User: The target is an Rrf2 family transcriptional regulator from Phycisphaerae.
Target sequence: MKVSKRTEYGVRAIVQLARQWPQNFVQSKDLAKKEHLPTKFLESILLALRRGGFLESKIGREGGYKLARPPSEISVGDIIRRLEGRLANREGKMGDNLSLGEVAVFLLNERLTRATNEVLDAVTLEQLVEHVNKASNQQLEMYYI
Starting binder sequence: NSLDKAEEKLDEAKELQDKVFEVAVKNKKDLDKLAELDIELMELIDELKEAIKKEDEKKAEKIAEKLEKLMKEMEKELEKVKQ

Folding the sequences together gives this model.
Amino acid sequence: MKVSKRTEYGVRAIVQLARQWPQNFVQSKDLAKKEHLPTKFLESILLALRRGGFLESKIGREGGYKLARPPSEISVGDIIRRLEGRLANREGKMGDNLSLGEVAVFLLNERLTRATNEVLDAVTLEQLVEHVNKASNQQLEMYYI
Amino acid sequence: NSLDKAEEKLDEAKELQDKVFEVAVKNKKDLDKLAELDIELMELIDELKEAIKKEDEKKAEKIAEKLEKLMKEMEKELEKVKQ
Repeated sequence: MKVSKRTEYGVRAIVQLARQWPQNFVQSKDLAKKEHLPTKFLESILLALRRGGFLESKIGREGGYKLARPPSEISVGDIIRRLEGRLANREGKMGDNLSLGEVAVFLLNERLTRATNEVLDAVTLEQLVEHVNKASNQQLEMYYI
Repeated sequence: NSLDKAEEKLDEAKELQDKVFEVAVKNKKDLDKLAELDIELMELIDELKEAIKKEDEKKAEKIAEKLEKLMKEMEKELEKVKQ
């Protein structure tokens, strides 16, 4: 499964913020620099996350963004759904004129979607960050061996 | 019906948002106007999602019309950036 570029960069940004929890607000320009993103478009992503209840913001030179809740209380599934830019399909139903083959494909897609959501909903942002930190430390150890 | 048409417009808006973001990542200058429009688009998308969830047909139709106008403006700005 492939996520949009917007979702990719949003995940990169929120992981950076989660690594600094509970400490400081982080300015969007600093996040953009760390993740090599256009600052103006990162701001739209951060606003989307704030409106989704994942971030809080503060104005001023010591302001910026930080998580609104502990990373242990934020599911990766919720983050992905907020960022993908598509409405959760309120229909979740078949069209009226589907062939039997089309019905079969629809049912398989519904099952795949459900399985994907179950996996992503079982992972917290805290767990994701812990995995990221472990992988990054393994890279550094390989470099100094 | 009007909710179905609103959902189609919502899908089109999300697709445009993704396309705009892909272009913005590749082209890092002259993005100010496009970024402002992207924020407006996100706000209308959120409002439309809520109107559809509540099955408020009149509000959903009104927001979908605003989305269509904003999307046309964004497409014009997107073409300028791609040049």
Every structure and every binding effect discussed here is a computer prediction; none was measured in an experiment.
Take D18L with M42F first. In the binder's helix 1, Asp18 only grazes the target's Ser4 and Arg6. In helix 2, Met42 packs against the target's Leu47, Ala48 and Arg51. Does this variant give the target a stronger partner than the starting design?

Advisor: No, a weaker one is predicted, so the starting design stays the incumbent. Neither new side chain can be placed with confidence, so there are no new contacts to interpret. Leu18 does give up a negative charge near Arg6, which may matter, but the two edits can't be told apart.

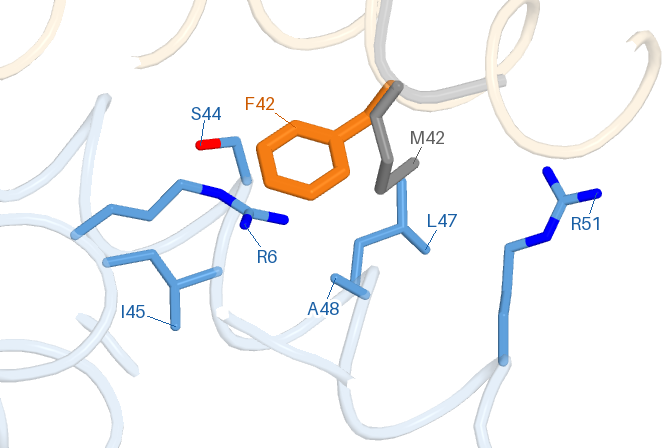
M42F on the binder, old side chain in gray and new one in orange, with the target's Arg6, Ser44, Ile45, Leu47, Ala48 and Arg51 in blue. Throughout, dashed lines are the polar contacts of just the one model drawn; the text counts only contacts that most of the models share.

User: Next is E15D alone. Glu15, in helix 1, has no steady contact with the target. Would this edit give me a better binder than the incumbent?

Advisor: Yes, a far better one by prediction, and it becomes the incumbent. Asp15 forms a salt bridge with the target's Arg86, and the binder's Asp18 now forms one with the same arginine. The charge at 15 is unchanged and only the side chain is shorter, so the likely gain is a better fit between opposite charges.

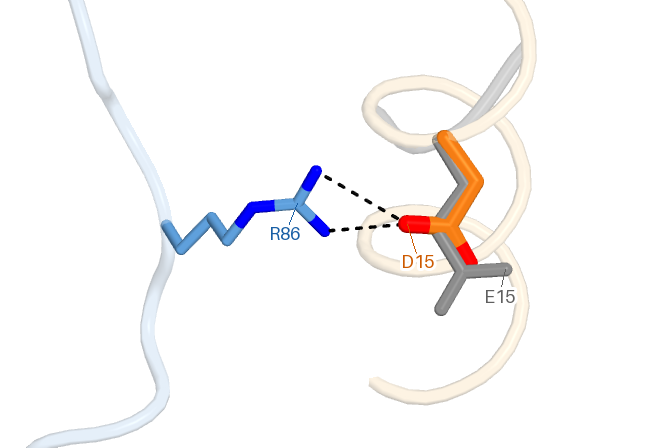
E15D on the binder beside the target's Arg86.

User: Now M42E with E43P, neighbors in helix 2. Met42 still packs on the target's Leu47, Ala48 and Arg51, while Glu43 just brushes Arg51. Would this variant hurt the binder's grip?

Advisor: No, the grip is predicted to improve, and both edits are carried forward. Glu42 forms a salt bridge with the target's Arg6 and still packs on Leu47 and Ala48. Pro43 brushes Arg51 much as Glu43 did. A negative charge facing an arginine is a plausible source of the gain, but nothing here separates the two edits.

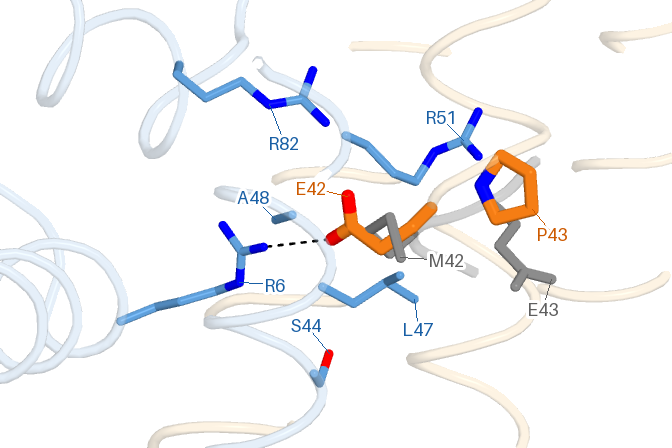
M42E and E43P on the binder, with the target's Arg6, Ser44, Leu47, Ala48, Arg51 and Arg82.

User: Then four edits at once: K14Q, D18L, D38G and D46R. Lys14 packs on the target's Gly85 and Arg86, and its side chain hydrogen-bonds to the backbone of Leu83, though it sits near the like-charged Arg6. Asp18 packs on Ser4 and pairs with Arg86. In helix 2, Asp38 hydrogen-bonds to Ser44, and Asp46 forms salt bridges with Arg51 and Arg82. Is recognition of the target compromised?

Advisor: Yes, severely, according to the prediction, and the incumbent stays. None of the four new residues has a reliable position. D46R would set a positive charge where an acid had faced two arginines, and D18L removes another acid. Repulsion and lost pairing are reasonable suspects, but the blame can't be divided.

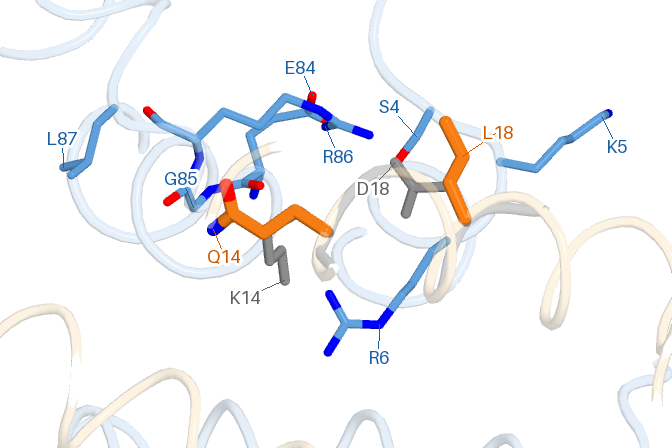
K14Q and D18L, laid onto the earlier design's pose, near the target's Ser4, Lys5, Arg6, Glu84, Gly85, Arg86 and Leu87.

User: What about position 14 alone, with K14F? Lys14 has the contacts just described, and its own backbone also hydrogen-bonds to Arg86. Is binding worse or better?

Advisor: Worse, by prediction, and the incumbent is kept. Phe14 packs on the target's Glu84 and Gly85, but the hydrogen bonds made by Lys14 are gone. Phenylalanine's side chain can't form that kind of bond, which probably accounts for part of the loss. Some contacts elsewhere go too, including the binder's Glu7 against Leu87.

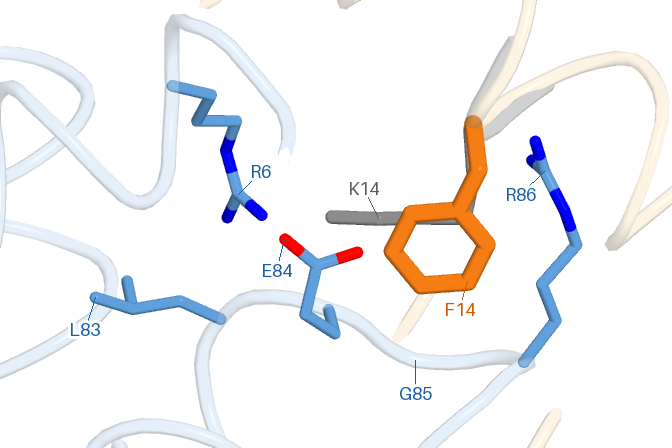
K14F on its own, near the target's Arg6, Leu83, Glu84, Gly85 and Arg86.

User: Suppose K14F is paired with L31T. Leu31, at the start of helix 2, packs on the target's Phe41. Is this a stronger partner than the incumbent?

Advisor: No, a weaker one is predicted, and the incumbent holds. Phe14 packs on Gly85 and Arg86, again without the lysine's hydrogen bonds. Thr31 only skims Phe41, though the binder's Leu34 now packs there. Asp32 also loses its salt bridge with the target's Lys40. Since K14F falls short alone as well, it is a likely contributor, while the effect of L31T stays open.

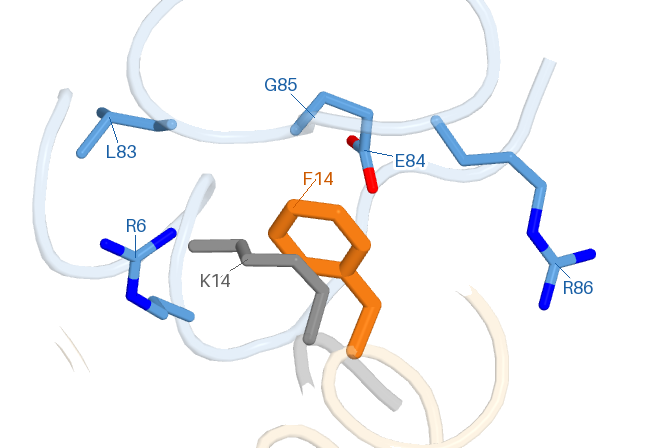
K14F from the variant that also carries L31T, near the target's Arg6, Leu83, Glu84, Gly85 and Arg86.

User: Consider Q17L. Gln17, in helix 1, packs on the target's Arg6. Would this edit make a better binder?

Advisor: No, a far worse one is expected, so Gln17 remains in the incumbent. Leu17 has no steady contact with the target. A greasy side chain is probably a poorer neighbor for a charged arginine than a polar one. Packing by the binder's Asp11 on Arg86 and Asp30 on Pro38 also disappears, yet these losses don't fully explain so large a drop.

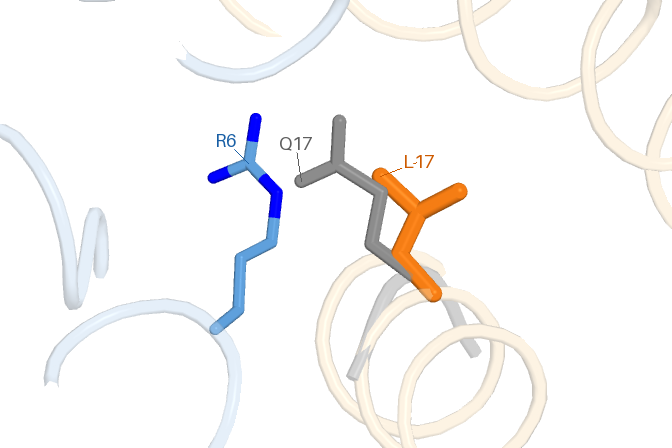
Q17L on the binder, with the target's Arg6.

User: Now A24V, K29I and D30G. Ala24, in helix 1, packs on the target's Phe41. In the loop between the helices, Lys29 lightly touches Pro38, and Asp30 packs on Pro38 and Lys40 while its side chain hydrogen-bonds to the backbones of Thr39 and Lys40. Would this variant weaken the grip?

Advisor: Yes, the model has it much weaker, and the incumbent is unchanged. Val24 packs on both Pro38 and Phe41, but Ile29 and Gly30 make no steady contact. Asp32 also loses its salt bridge with Lys40. Glycine has no side chain to replace what Asp30 was doing, a likely part of the loss, though all three edits came together.

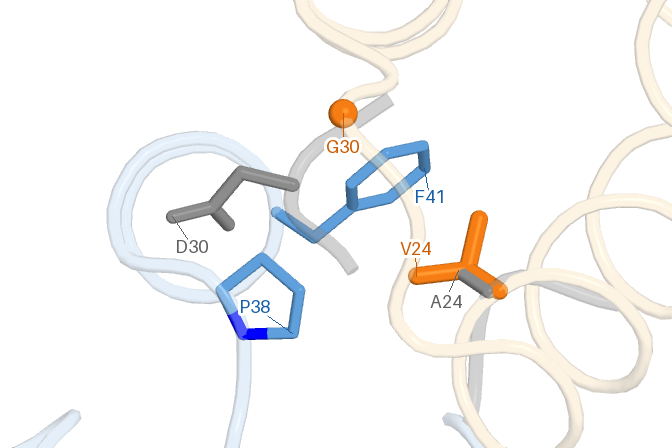
A24V and D30G, with the old binder laid onto the new pose, near the target's Pro38 and Phe41.

User: Next, V25M, L31T and I39M. Val25 packs on the target's Tyr9, Leu31 on Phe41, and Ile39, in helix 2, on Ser44 and Leu47. Is recognition compromised?

Advisor: No, recognition is predicted to improve, and all three edits join the incumbent. Met25 keeps Tyr9 and adds the target's Leu37 and Pro38. Thr31 still packs on Phe41, where Leu34 joins it, and Met39 keeps the contacts of Ile39. Methionine's longer nonpolar chain may explain the wider reach at 25, but the gain belongs to the set. It comes despite the loss of Asp30's contacts with Pro38 and the backbone of Thr39.

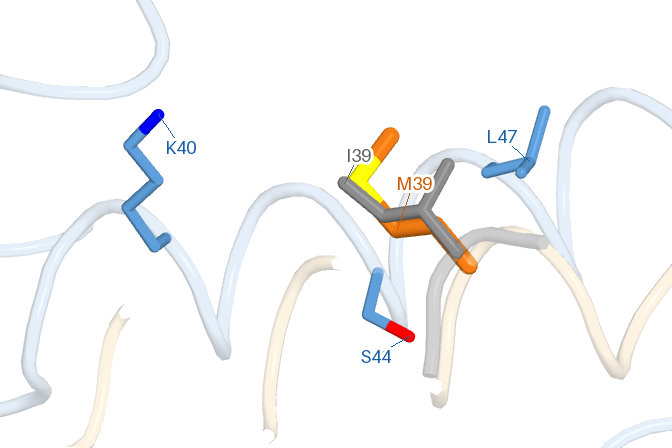
I39M on the binder, with the target's Lys40, Ser44 and Leu47.

User: What of F21W, M25K and K49S? Phe21, in the middle of helix 1, packs on the target's Lys5, Arg6, Tyr9, Phe41 and Ile45. Met25 covers Tyr9, Leu37 and Pro38. In helix 2, Lys49 packs on Leu87, near the like-charged Arg82. Is binding worse or better?

Advisor: Much worse, as predicted, so none of these edits is kept. The three new side chains have no dependable placement. M25K would put a charge among mostly nonpolar and aromatic neighbors, which is a plausible problem, but the variant doesn't isolate it.

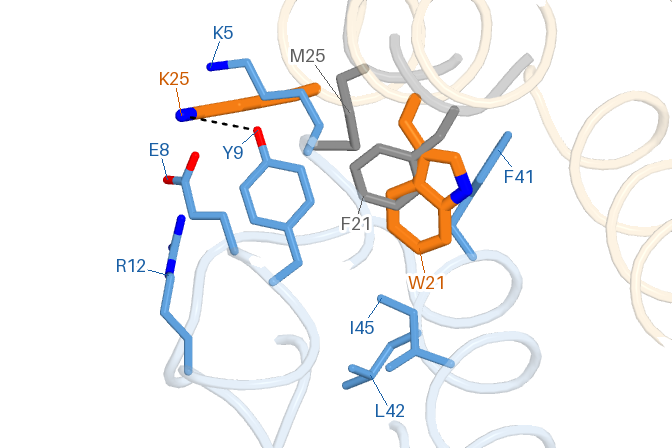
F21W and M25K on the binder, near the target's Lys5, Glu8, Tyr9, Arg12, Phe41, Leu42 and Ile45.

User: Try F21W in other company: D4Q, E7A, F21W and D46M. Phe21 has the same five contacts. Asp4 has no steady contact, Glu7 packs on the target's Leu87, and Asp46 forms salt bridges with Arg51 and Arg82. Does this give the target a stronger partner?

Advisor: Yes, a stronger partner is predicted, and the four edits become part of the incumbent. Trp21 packs on the same five residues as Phe21. Met46 gives up the salt bridges but packs on Arg82, Ala7 barely reaches Leu87, and Gln4 touches nothing steadily. The binder's Met25 now also packs on Phe41. Tryptophan's larger aromatic surface may help, but the credit can't be assigned to one edit.

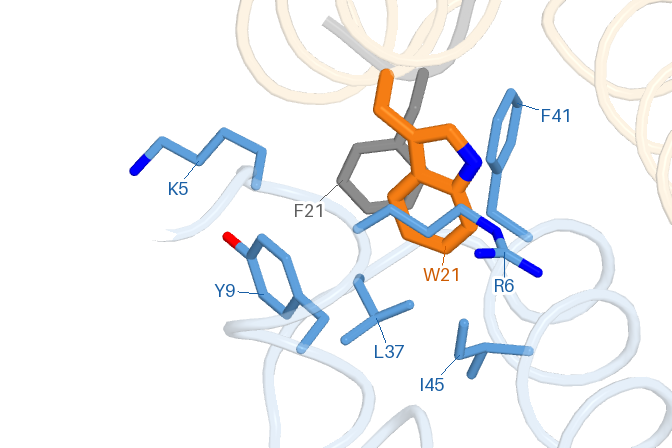
F21W on the binder, near the target's Lys5, Arg6, Tyr9, Leu37, Phe41 and Ile45.

User: Now D15A alone. Asp15 holds its salt bridge with the target's Arg86. Would removing that acid give a better binder?

Advisor: No, a worse binder is predicted, and Asp15 stays. Ala15 has no steady contact, and Asp18's salt bridge with Arg86 is lost as well. So are the packing of Lys14 on Gly85 and of Ile52 on Leu87. Alanine has no charge to offer the arginine, the simplest likely reason.

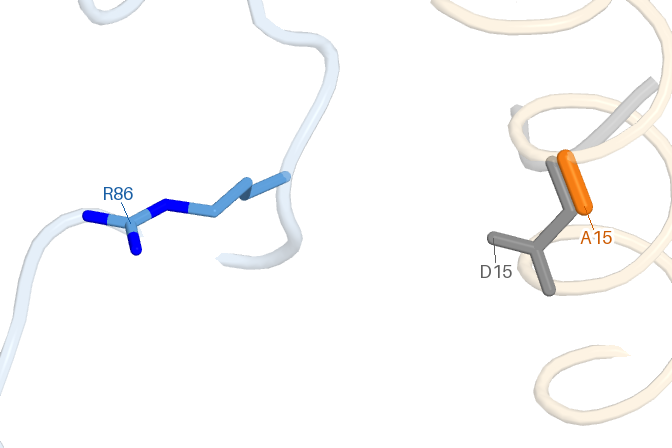
D15A on the binder, with the target's Arg86.

User: At the edge of helix 1, consider A7F. Ala7 hardly meets the target's Leu87. Would the edit hurt the grip?

Advisor: No, binding is predicted to hold about steady, and the incumbent remains. Phe7 packs on Leu87 and Asn89, and the binder's Asp11 gains a salt bridge with Arg86. Against that, Lys49 loses its hydrogen bond to the backbone of Arg86. Gains and losses may roughly cancel.

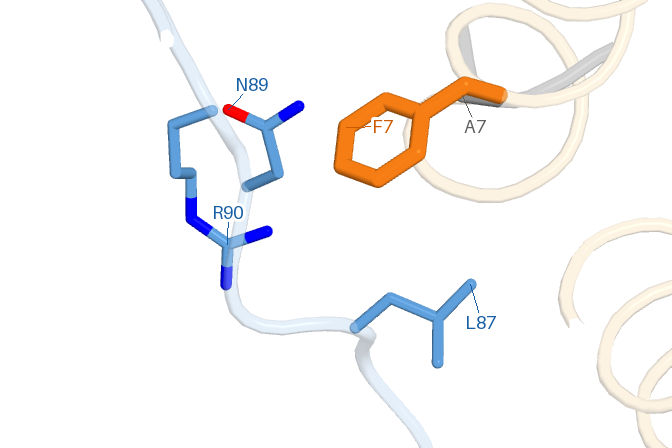
A7F on the binder, with the target's Leu87, Asn89 and Arg90.

User: And E55R, in the loop after helix 2? Glu55 has no steady contact. Does the edit compromise recognition?

Advisor: No, recognition is predicted to be essentially unaffected, and the incumbent is retained. Arg55 makes no steady contact either, which fits the small effect. Asp11 does gain a salt bridge with the target's Arg86, without a clear predicted benefit.

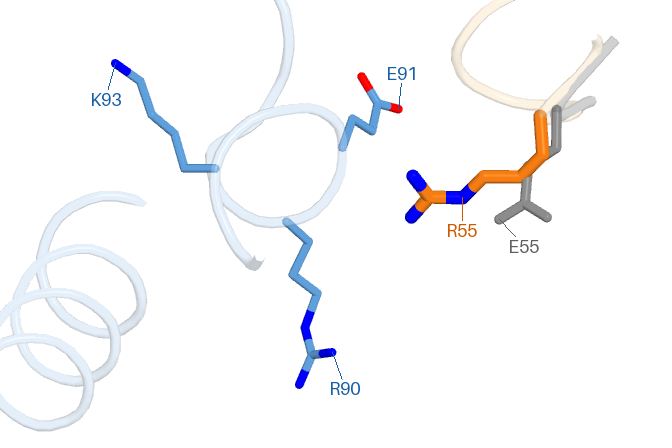
E55R on the binder, with the target's Arg90, Glu91 and Lys93.

User: Then K49Q by itself. Lys49 now packs on the target's Gly85, and its side chain hydrogen-bonds to the backbone of Arg86. Worse or better?

Advisor: Worse, on the prediction, so the lysine stays. Gln49 hydrogen-bonds to the backbone of Gly85 instead. Packing by the binder's Lys14 on Gly85 and Ile52 on Leu87 is lost, while Asp11 gains a salt bridge with Arg90. Glutamine is shorter than lysine, so it may not serve this spot as well.

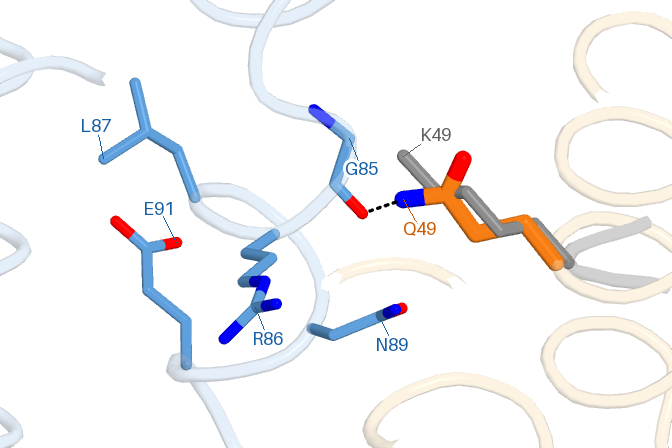
K49Q on the binder, near the target's Gly85, Arg86, Leu87, Asn89 and Glu91.

User: Consider L10Y, D32W, A35T and I52Y. Leu10 in helix 1 and Ile52 in helix 2 both pack on the target's Leu87. Also in helix 2, Asp32 packs on Lys40, and Ala35 on Lys40 and Phe41. Is this a stronger partner?

Advisor: No, a far weaker one is predicted, and the incumbent stands. Tyr10 and Tyr52 still pack on Leu87, but Trp32 has no steady contact and Thr35 keeps only Lys40. Lys14 and Lys28 also lose hydrogen bonds to the target's backbone. Replacing an acid beside Lys40 with a bulky neutral side chain may be costly, though four edits share the result.

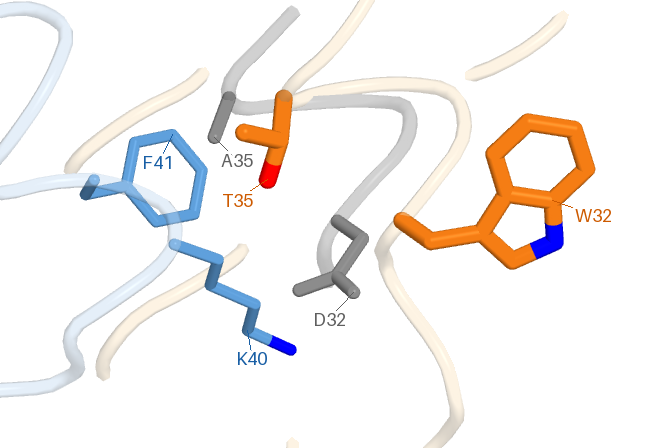
D32W and A35T on the binder, with the target's Lys40 and Phe41.

User: What about E42V, I45V and E55N? Glu42 packs on the target's Ala48 and forms salt bridges with Arg51 and Arg82. The binder's Ile45 only brushes Gly85, and Glu55 is free of steady contact. Would this make a better binder?

Advisor: No, a far worse one is predicted, and the incumbent is unchanged. The whole pose shifts. Val42 packs on Arg6, Val45 has no steady contact, and Asn55 packs on Lys93. Lys14 loses its hydrogen bonds to the backbones of Leu83 and Glu84. Valine can't pair with arginines as glutamate did, a likely factor, but the edits aren't separated.

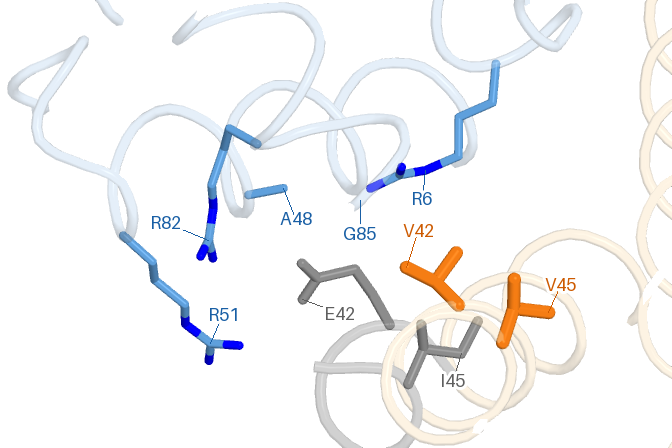
E42V and I45V on the binder, near the target's Arg6, Ala48, Arg51, Arg82 and Gly85.

User: Finally, W21F, M25K, K28G and P43E. Trp21 packs on the target's Lys5, Arg6, Tyr9, Phe41 and Ile45, and Met25 on Tyr9, Leu37, Pro38 and Phe41. In the loop, Lys28 packs on Pro38, and its side chain hydrogen-bonds to the backbone of His36. Pro43 packs on Arg51. Would this variant hurt the grip?

Advisor: Yes, it is predicted to weaken binding greatly, and it is not adopted. No new side chain has a trustworthy position. Phe21 served in earlier incumbents, so W21F alone seems an unlikely culprit. M25K again puts a charge in a mostly nonpolar pocket, and K28G removes a side chain that was in use. Either could contribute.

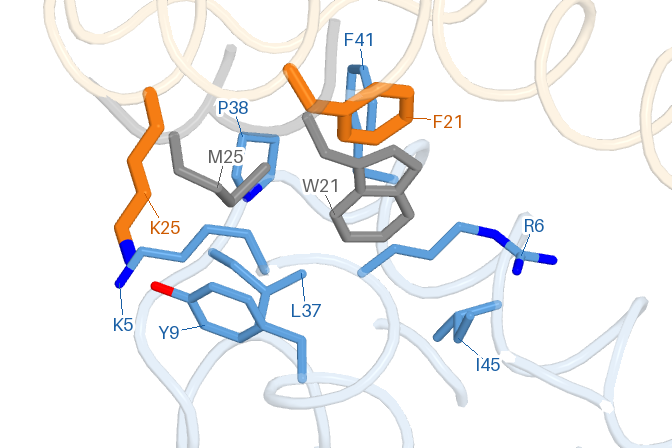
W21F and M25K, laid onto the earlier design's pose, near the target's Lys5, Arg6, Tyr9, Leu37, Pro38, Phe41 and Ile45.

User: Which design is the overall best, and what does this target want from a binder?

Advisor: The best is the incumbent set by D4Q, E7A, F21W and D46M, which also carries E15D, M42E, E43P, V25M, L31T and I39M. It is predicted to bind far better than the starting design.
Final binder sequence: NSLQKAAEKLDEAKDLQDKVWEVAMKNKKDTDKLAELDMELEPLIMELKEAIKKEDEKKAEKIAEKLEKLMKEMEKELEKVKQ

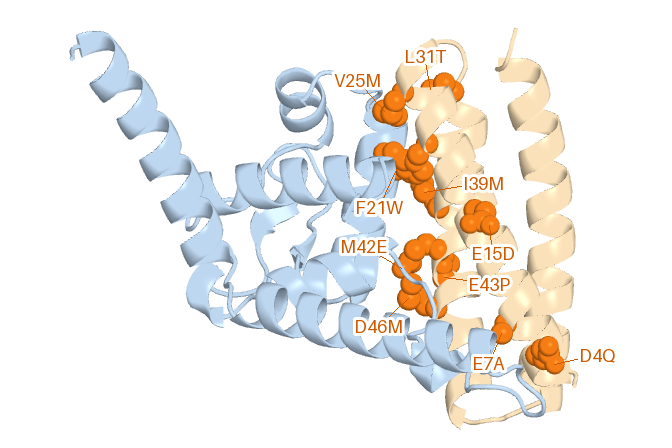
The whole final complex, target in pale blue and binder in pale orange, with side chains that differ from the start as orange spheres.

The predictions favor acids facing the target's arginines. The clearest case is position 15, where aspartate pairs with Arg86 and both glutamate and alanine do less well. Asp18 shares that arginine, and leucine there appears only in losing variants, always with other edits. Glu42 suits Arg51 and Arg82, though no variant tests it alone. An acid isn't essential at every such spot, since Met46 sits in the best design where Asp46 used to be.

They also favor a nonpolar, aromatic center on helix 1. Position 21 wants a large aromatic, and both phenylalanine and tryptophan keep its contacts. Methionine at 25 covers Tyr9, Leu37, Pro38 and Phe41, and lysine there is best avoided, though it was only tried alongside other edits. Leu10 and Ile52 cover Leu87.

Some polar side chains are worth keeping. Lys14 and Lys49 reach the target's backbone around residues 83 to 86, and single edits to phenylalanine and glutamine, respectively, are predicted to cost binding. Gln17 beside Arg6 should not become leucine. Asp32 near Lys40 also looks worth keeping, on less certain evidence. Positions 7 and 55 seem tolerant, so changes there are expected to matter less.